A surface that mixes exposed hydrophobic groups with charges of both signs poses an awkward problem: a binder has to cover the greasy parts without cutting the charged ones off from water or a partner. The target here, a RelE/ParE family toxin of a type II toxin-antitoxin system from Nitrospirota, offered such a surface.

The target sequence: MGWEVWLYQSVRGDSPIEAFLDDLPIKARAKCIAYLEALEEHGFELPRSFIAKLRGNIWELRPEWAGTEYRLFYVAMVGRRFVVLHAITKKSQKVKAKDIELAEARHNEILERWHHETTPPIRPRTE

The starting design, an 88-residue minibinder: MKKKEKKKEEMEGLKEIEEIFKSAEGEDEEYRFEAVLLIIKVAKKYKFSKKKIREIVKEYMEYRGLSDDSEDLKDALDLVDISMLFDQ

Computed backbone of the complex, before any changes:
Amino acid sequence: MGWEVWLYQSVRGDSPIEAFLDDLPIKARAKCIAYLEALEEHGFELPRSFIAKLRGNIWELRPEWAGTEYRLFYVAMVGRRFVVLHAITKKSQKVKAKDIELAEARHNEILERWHHETTPPIRPRTE
Amino acid sequence: MKKKEKKKEEMEGLKEIEEIFKSAEGEDEEYRFEAVLLIIKVAKKYKFSKKKIREIVKEYMEYRGLSDDSEDLKDALDLVDISMLFDQ
């Protein structure tokens, strides 16, 4: 029994995470997809080279390709779901506070939108 | 699972993977890693060992002309290792 990975979706129906992945070099994108699939399969059992807890409920997934590090920020939500909130190419040795704050803000936005009939706040990673 | 049933399932898995090899012939270089991920998914479905899956991916890369000491082979094998993190 695995997890499902979902992506944050804006009120207009766009996912910034999908846009981020689509803009990556094809090999980097394949690497990120493999990491997301590993997250679906293993969840919190993944080793620290794959995942790390940041603060509050925010976690990071840590793909790497050709010396470039990527970070996908996610939260666990009801129904054995991980929701990816924000994604970056890491430019420094530390994840910046603004990126963690954006992930937290998107998580709060999802919770606020959860019961509305408008555009859903999350979408499945594979559709 | 009996030995004969495992051999039959292995043959079916290899046949399905061969179709992936063939379907990728017309694709440009940018989409080759999507085929690697699909090959790994199918091979895991048929319960091939990590060692066998690495061999299959290497054969795919040879089929595409990318098996020499290029970073492409290394990158493809890294996908196997990630996908089979806890397997042998």

All structures and binding effects described here were computed, and none was measured.

The site ran along a helical stretch of the target, from I26 to H42, and into a loop bearing L46, P47 and F50. The binder faced it with helix 2, helix 4 and the tail after helix 4. Each variant was built from the current lead, meaning the best design up to that point. Every mutation below belongs to the binder, and target residues are labelled as such.

The first variant combined F33A, L79D and F86G. F33 had rested against target K27, L79 against target A30 and K31, and F86 against target H42. Once these mutations were made, the binder was predicted to grip far more loosely than the starting design, which remained the lead. No reliable binding arrangement emerged. Removing two aromatic rings and putting a carboxylate on a hydrophobic patch could each have contributed.

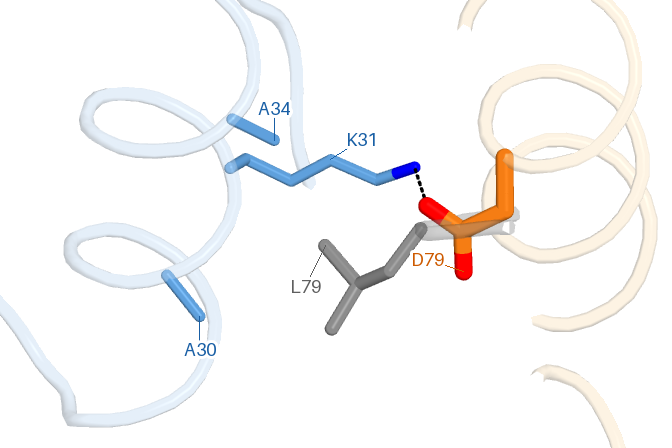
L79D beside target A30, K31 and A34, with the old side chain in gray, the new one in orange and target residues in blue. In every panel, a dashed line is a polar contact in that particular model; the text follows the consensus of the predictions, so the two can differ.

Next came K41R, D69K and D78E. K41 in helix 2 and D69 in a loop had no lasting target contact, while D78 in helix 4 only grazed target K31. With these mutations, the modelled complex was more stable, and the variant became the current lead. R41 formed a salt bridge with target E37, E78 formed one with target K31, and F33 gained contact with target I26. K69 stayed uninvolved. The longer side chains plausibly reached polar partners more easily, though their contributions could not be separated.

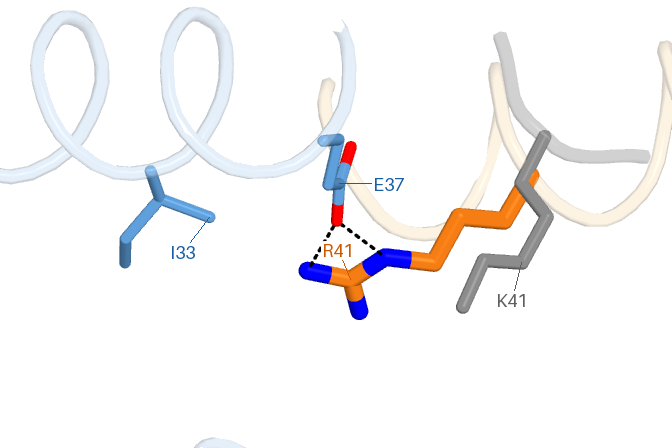
K41R near target I33 and E37.

L37Q, L79V and L85M altered three leucines, which had covered target A30 and I33, A30 and K31, and P47 and F50, respectively. Put simply, the binder was predicted to stick much less tightly, and the mutations were dropped. Its position on the target became uncertain. A polar glutamine and a shorter valine may have covered the target helix poorly, since alanine's small methyl group leaves its partner much space to fill.

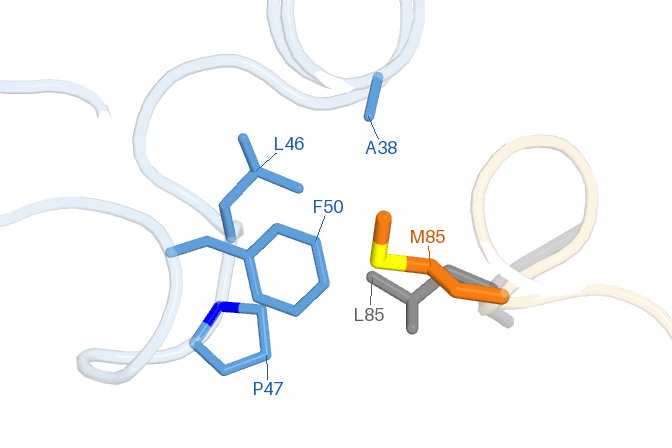
L85M among target A38, L46, P47 and F50.

The following variant carried E16I, M61L and L85V. Of the old residues, only L85 in the tail had engaged the target, at P47 and F50. The binder bearing these mutations was predicted to stick better than the current lead, and replaced it. V85 kept the same partners, F86 added target P47, and E78 settled against target K31, although F33 lost target I26. The compact valine may have let the tail seat better, or I16 in helix 1 and L61 in helix 3 may have helped indirectly through the fold.

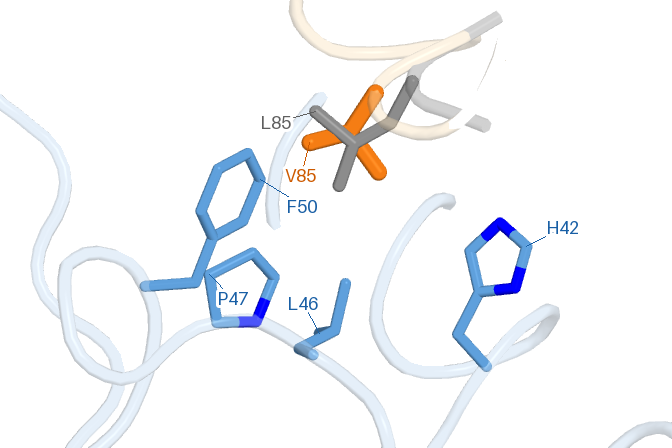
L85V with target H42, L46, P47 and F50.

R41Y, V85A and F86L replaced the arginine paired with target E37, the valine on target P47 and F50, and the phenylalanine on target H42 and P47. They left a much weaker binder by prediction, and were discarded. The model offered no dependable complex to inspect. Shrinking neighboring tail residues probably reduced coverage of the target loop, but the bulky tyrosine could also have interfered.

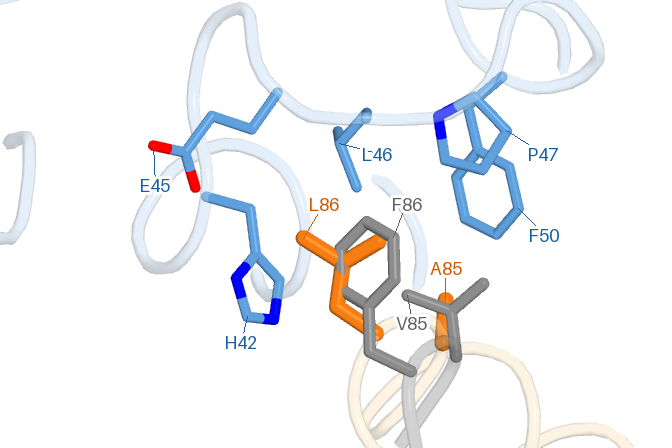
F86L and V85A facing target H42, E45, L46, P47 and F50.

R41F, E78I and L79K followed. R41 had paired with target E37, E78 with target K31, and L79 had lain over target A30 and K31. With these in place, the computed grip was far looser than that of the current lead, which stood. The binder found no convincing placement. Two polar partners had become hydrophobic, while the new lysine likely brought positive charge close to target K31.

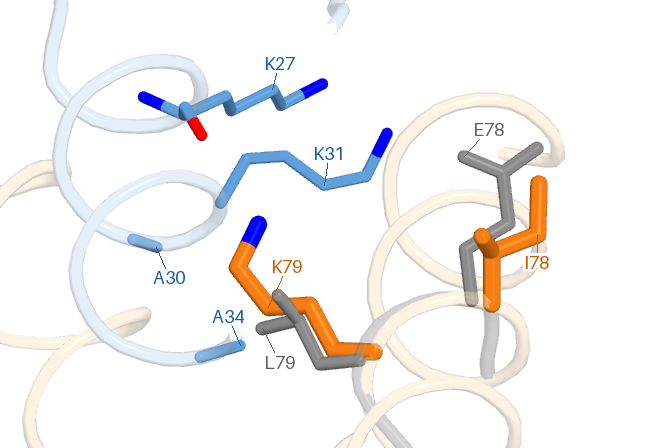
E78I and L79K, overlaid on the current lead's pose, near target K27, A30, K31 and A34.

E29Y, E30F and K44Y put aromatic rings along helix 2. E29 had brushed target I26, E30 had leaned on it, and K44 had formed a salt bridge with target E41. The complex was expected to be much less stable, so none was kept. With no trustworthy structure the cause stayed open, though crowding around target I26 and loss of the K44 pairing were both plausible.

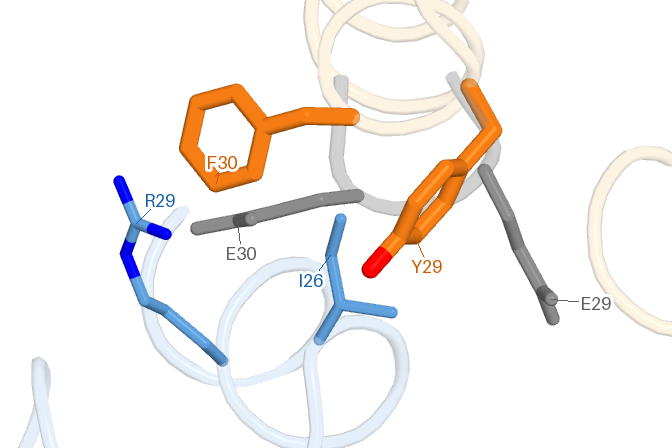
E30F and E29Y next to target I26 and R29.

R41N, made alone, replaced the arginine that formed a salt bridge with target E37. In short, the binder was predicted to stick about as tightly as before, and the lead kept R41. The asparagine made a hydrogen bond to the same glutamate. A neutral polar partner apparently sufficed, perhaps because the attraction in an exposed salt bridge is partly offset by the cost of displacing water.

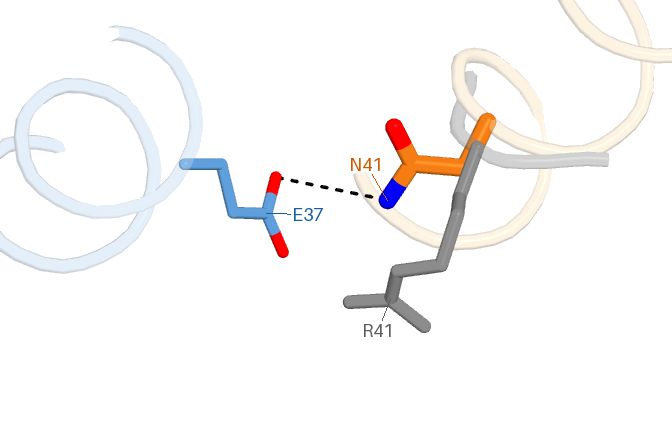
R41N opposite target E37.

E78R, L79A and S83L all lay in helix 4. E78 had paired with target K31, L79 had covered target A30 and K31, and S83 had only skimmed target E41. This variant was predicted to stick far worse than the current lead, and was set aside. Its binding mode was unresolved. Arginine may have repelled target K31 and alanine left a gap, while the effect of L83 could not be isolated.

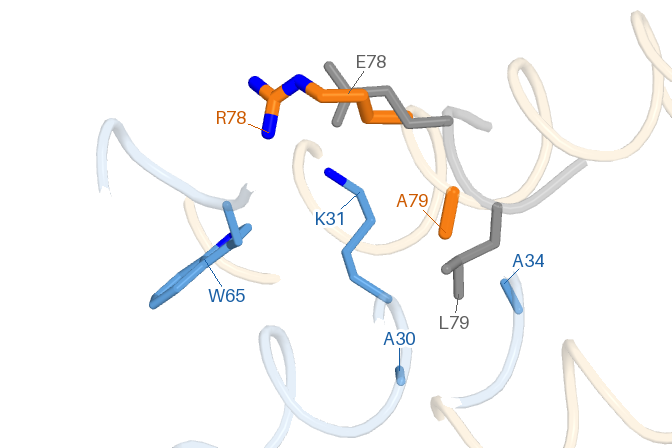
E78R and L79A, overlaid on the current lead's pose, with target A30, K31, A34 and W65.

E78Q removed the charge from a side chain that both lay against target K31 and formed a salt bridge with it. It left a roughly equally good binder in the prediction, and E78 was retained. Glutamine preserved the packing and made a hydrogen bond to the lysine. As at binder position 41, a polar contact seemed to serve as well as a full charge.

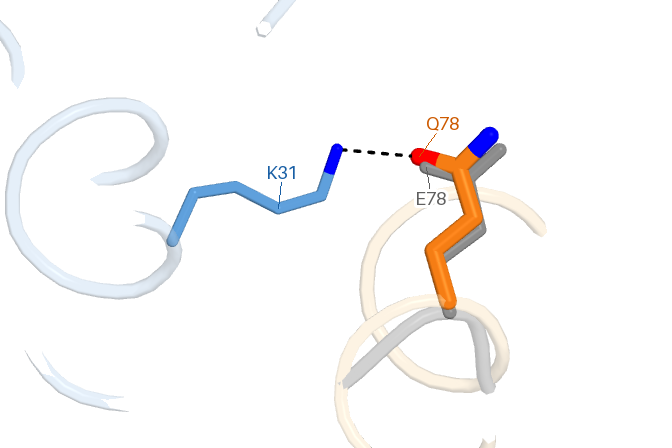
E78Q alongside target K31.

E30L, V85T and F86Y changed the residues touching target I26, target P47 and F50, and target H42 and P47, respectively. Once they were made, the predicted grip was far looser than the current lead's, and they went no further. No credible docking arrangement remained. Both tail mutations added hydroxyl groups, which are costly to bury without a partner, though losing E30 may have mattered too.

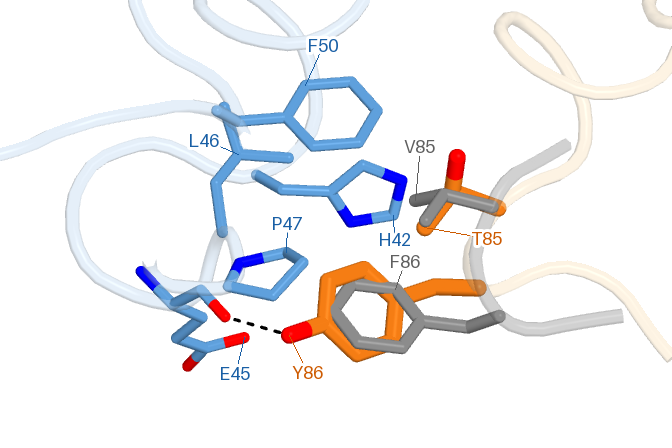
F86Y and V85T near target H42, E45, L46, P47 and F50.

F86G, on its own, removed the ring that sat against target H42 and P47. The computed complex was less stable, so F86 stayed. Glycine held no persistent contact, and a new hydrogen bond from the V85 backbone to target H42 did not make up the difference. This isolated change suggested that the ring itself contributed, though glycine's flexibility may also have loosened the tail.

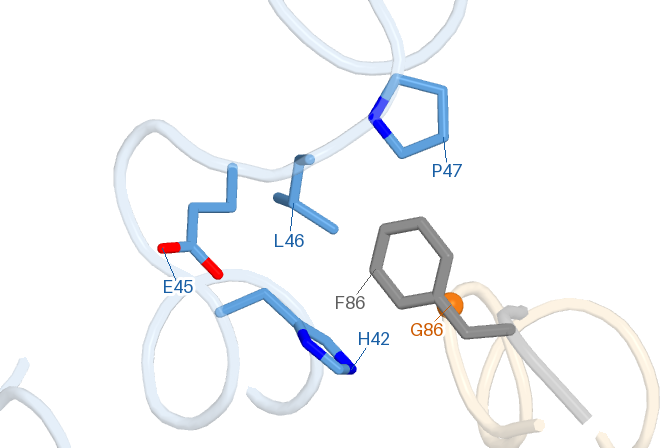
F86G with target H42, E45, L46 and P47.

F33W, L37W and D75E each enlarged an interface residue. F33 had contacted target K27, L37 had spanned target A30, I33 and A34, and D75 in helix 4 had formed a salt bridge with target K27. Put plainly, the binder was expected to stick much less tightly, and the lead was unchanged. The complex could not be modelled with confidence. Two tryptophans a helical turn apart may have been too bulky for the surfaces to meet.

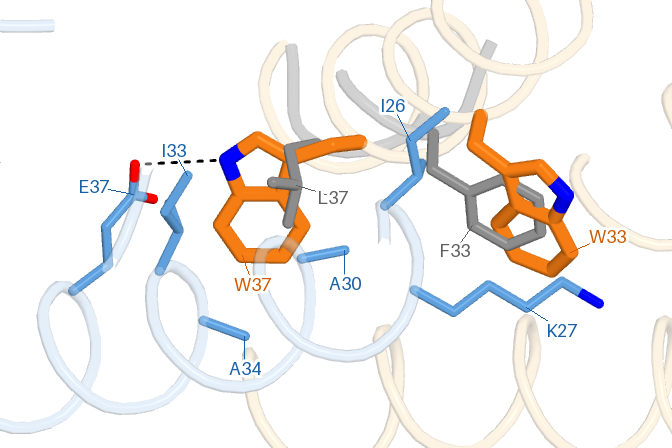
L37W and F33W along target I26, K27, A30, I33, A34 and E37.

Then came R41Q, A43G and S83I. R41 had paired with target E37, A43 had no regular target contact, and S83 had scarcely reached target E41. The binder bearing them was predicted to stick better than the current lead, and took its place. Q41 lay against target E37 and hydrogen-bonded to it, I83 contacted target A34 and E37, and G43 stayed out of the interface. Since a neutral amide at position 41 had earlier made little difference, the added hydrophobic contact at 83 was a likely, though unproven, source of the gain.

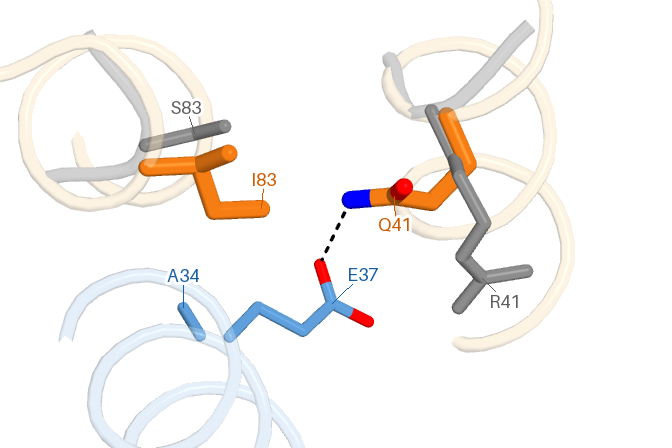
S83I and R41Q beside target A34 and E37.

E34V, E71L and F86L were tried together. E34 had formed a salt bridge with target R29, E71 had lightly touched target K27, and F86 now lay among target H42, L46 and P47. The mutations left a much weaker predicted binder and were not adopted. No well-defined complex appeared. Valine could offer the arginine no hydrogen bond, and leucine may have filled the ring's place poorly.

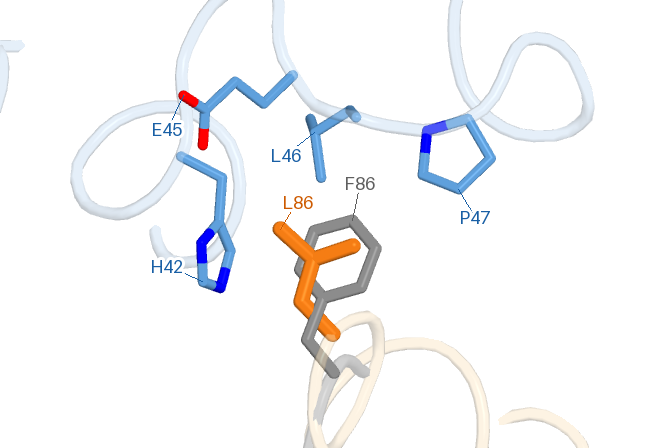
F86L among target H42, E45, L46 and P47.

The next variant held K7E, F33I and E34Y. K7 in helix 1 had no sustained target contact, F33 had rested on target I26 and K27, and E34 had paired with target R29. With these mutations, the binder was predicted to grip more tightly, and it became the current lead. I33 kept the phenylalanine's partners, while Y34 lay against target I26 and hydrogen-bonded to target R29. Binder E30 picked up a salt bridge with that arginine, L37 lost contact with target A34, and E7 remained uninvolved. Tyrosine plausibly suited this spot by serving a hydrophobic and a polar neighbor at once, but it was never tested alone.

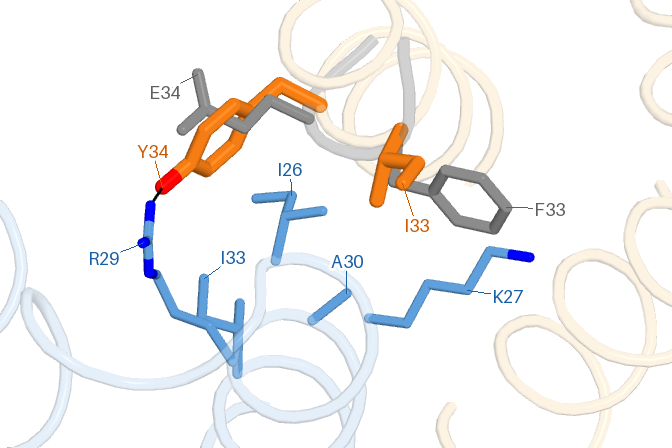
F33I and E34Y with target I26, K27, R29, A30 and I33.

E18K reversed a charge in helix 1, at a residue that did not engage the target. The modelled complex was more stable, and the mutation was carried forward. K18 did not engage the target either, so the contacts did not explain the gain.

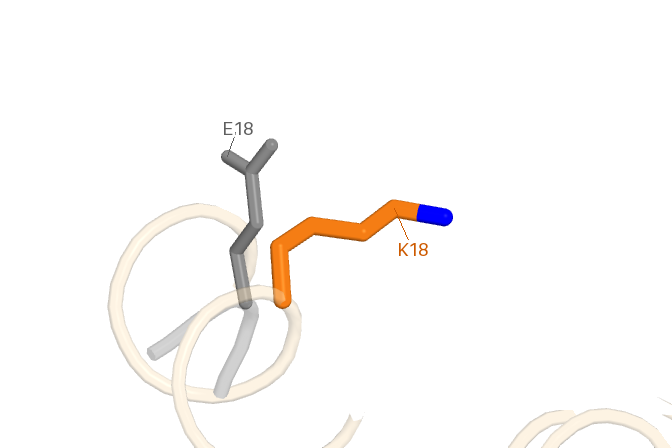
E18K, with no target residue near enough to be drawn.

L79V, I83T and V85P altered residues that had covered target A30 and K31, A34 and E37, and P47 and F50, respectively. In brief, the binder was predicted to stick far less tightly, and the lead stood. V79 kept only target K31, and T83 only target A34. P85 traded target P47 for H42 while keeping F50, and F86 lost target E45 and L46. Smaller side chains apparently thinned the packing, and the rigid proline may have redirected the tail.

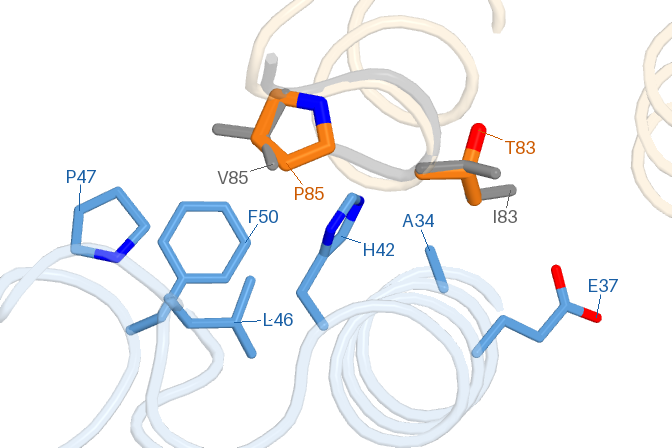
V85P and I83T near target A34, E37, H42, L46, P47 and F50.

S67E added a charge at a loop position with no stable target contact. The binder bearing it was predicted to stick about as well as the current lead, which kept its serine. The glutamate also found no target partner, consistent with a position outside the interface.

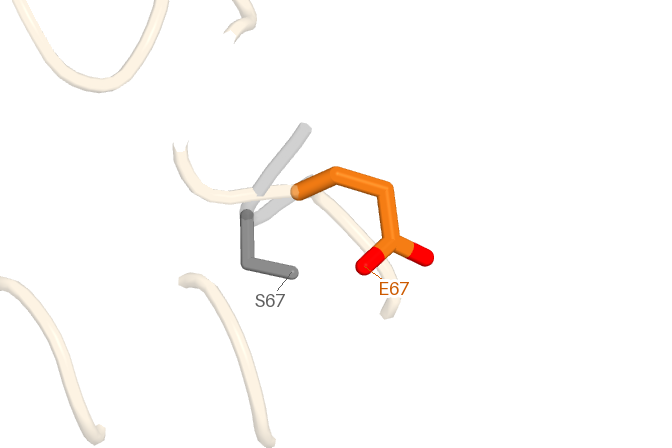
S67E, with no target residue within drawing range.

The best design overall was therefore the lead that had acquired E18K. It differed from the start by K7E, E16I, E18K, F33I, E34Y, K41Q, A43G, M61L, D69K, D78E, S83I and L85V. Its interface was modelled with confidence, and its predicted binding was far better than that of the starting design.

The final sequence: MKKKEKEKEEMEGLKIIKEIFKSAEGEDEEYRIYAVLLIIQVGKKYKFSKKKIREIVKEYLEYRGLSDKSEDLKDALELVDIIMVFDQ

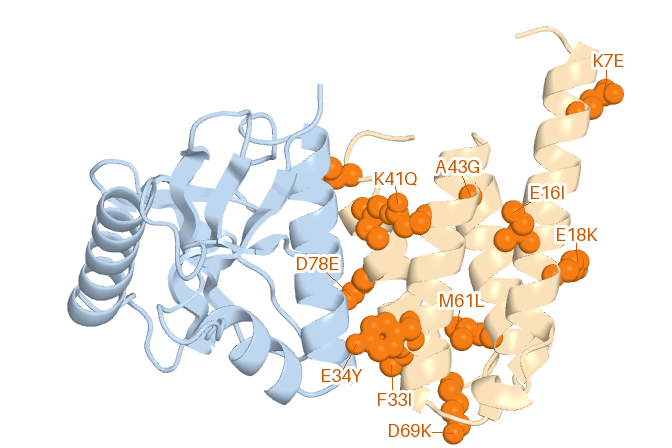
The whole final complex, with the target in pale blue, the binder in pale orange and side chains that differ from the start as orange spheres.

For this target, the predictions favored a hydrophobic strip of medium-sized side chains: binder L37 over target A30 and I33, L79 over target A30 and K31, I82 over target K31, A34, Y35 and F50, and I83 over target A34 and E37. At one end, binder I33 and Y34 covered target I26. At the other, a small hydrophobic V85 met target P47 and F50, and an aromatic F86 met target H42, E45, L46 and P47.

Around that strip, the predictions favored polar partners for the target's charges: binder E30 and Y34 for target R29, D72 and D75 for target K27, E78 for target K31, Q41 for target E37, and K44 for target E41. D75 also hydrogen-bonded to target W65. At binder positions 41 and 78, a neutral amide did about as well as a charge.

The clearest thing to avoid was stripping the ring from binder position 86. The predictions also disfavored shrinking or charging L79, making L37 polar or bulky, adding hydroxyls to the tail, and putting aromatics in place of the polar residues at binder positions 29, 30, 41 and 44. Those warnings came from combined mutations, so they were less certain for any one position.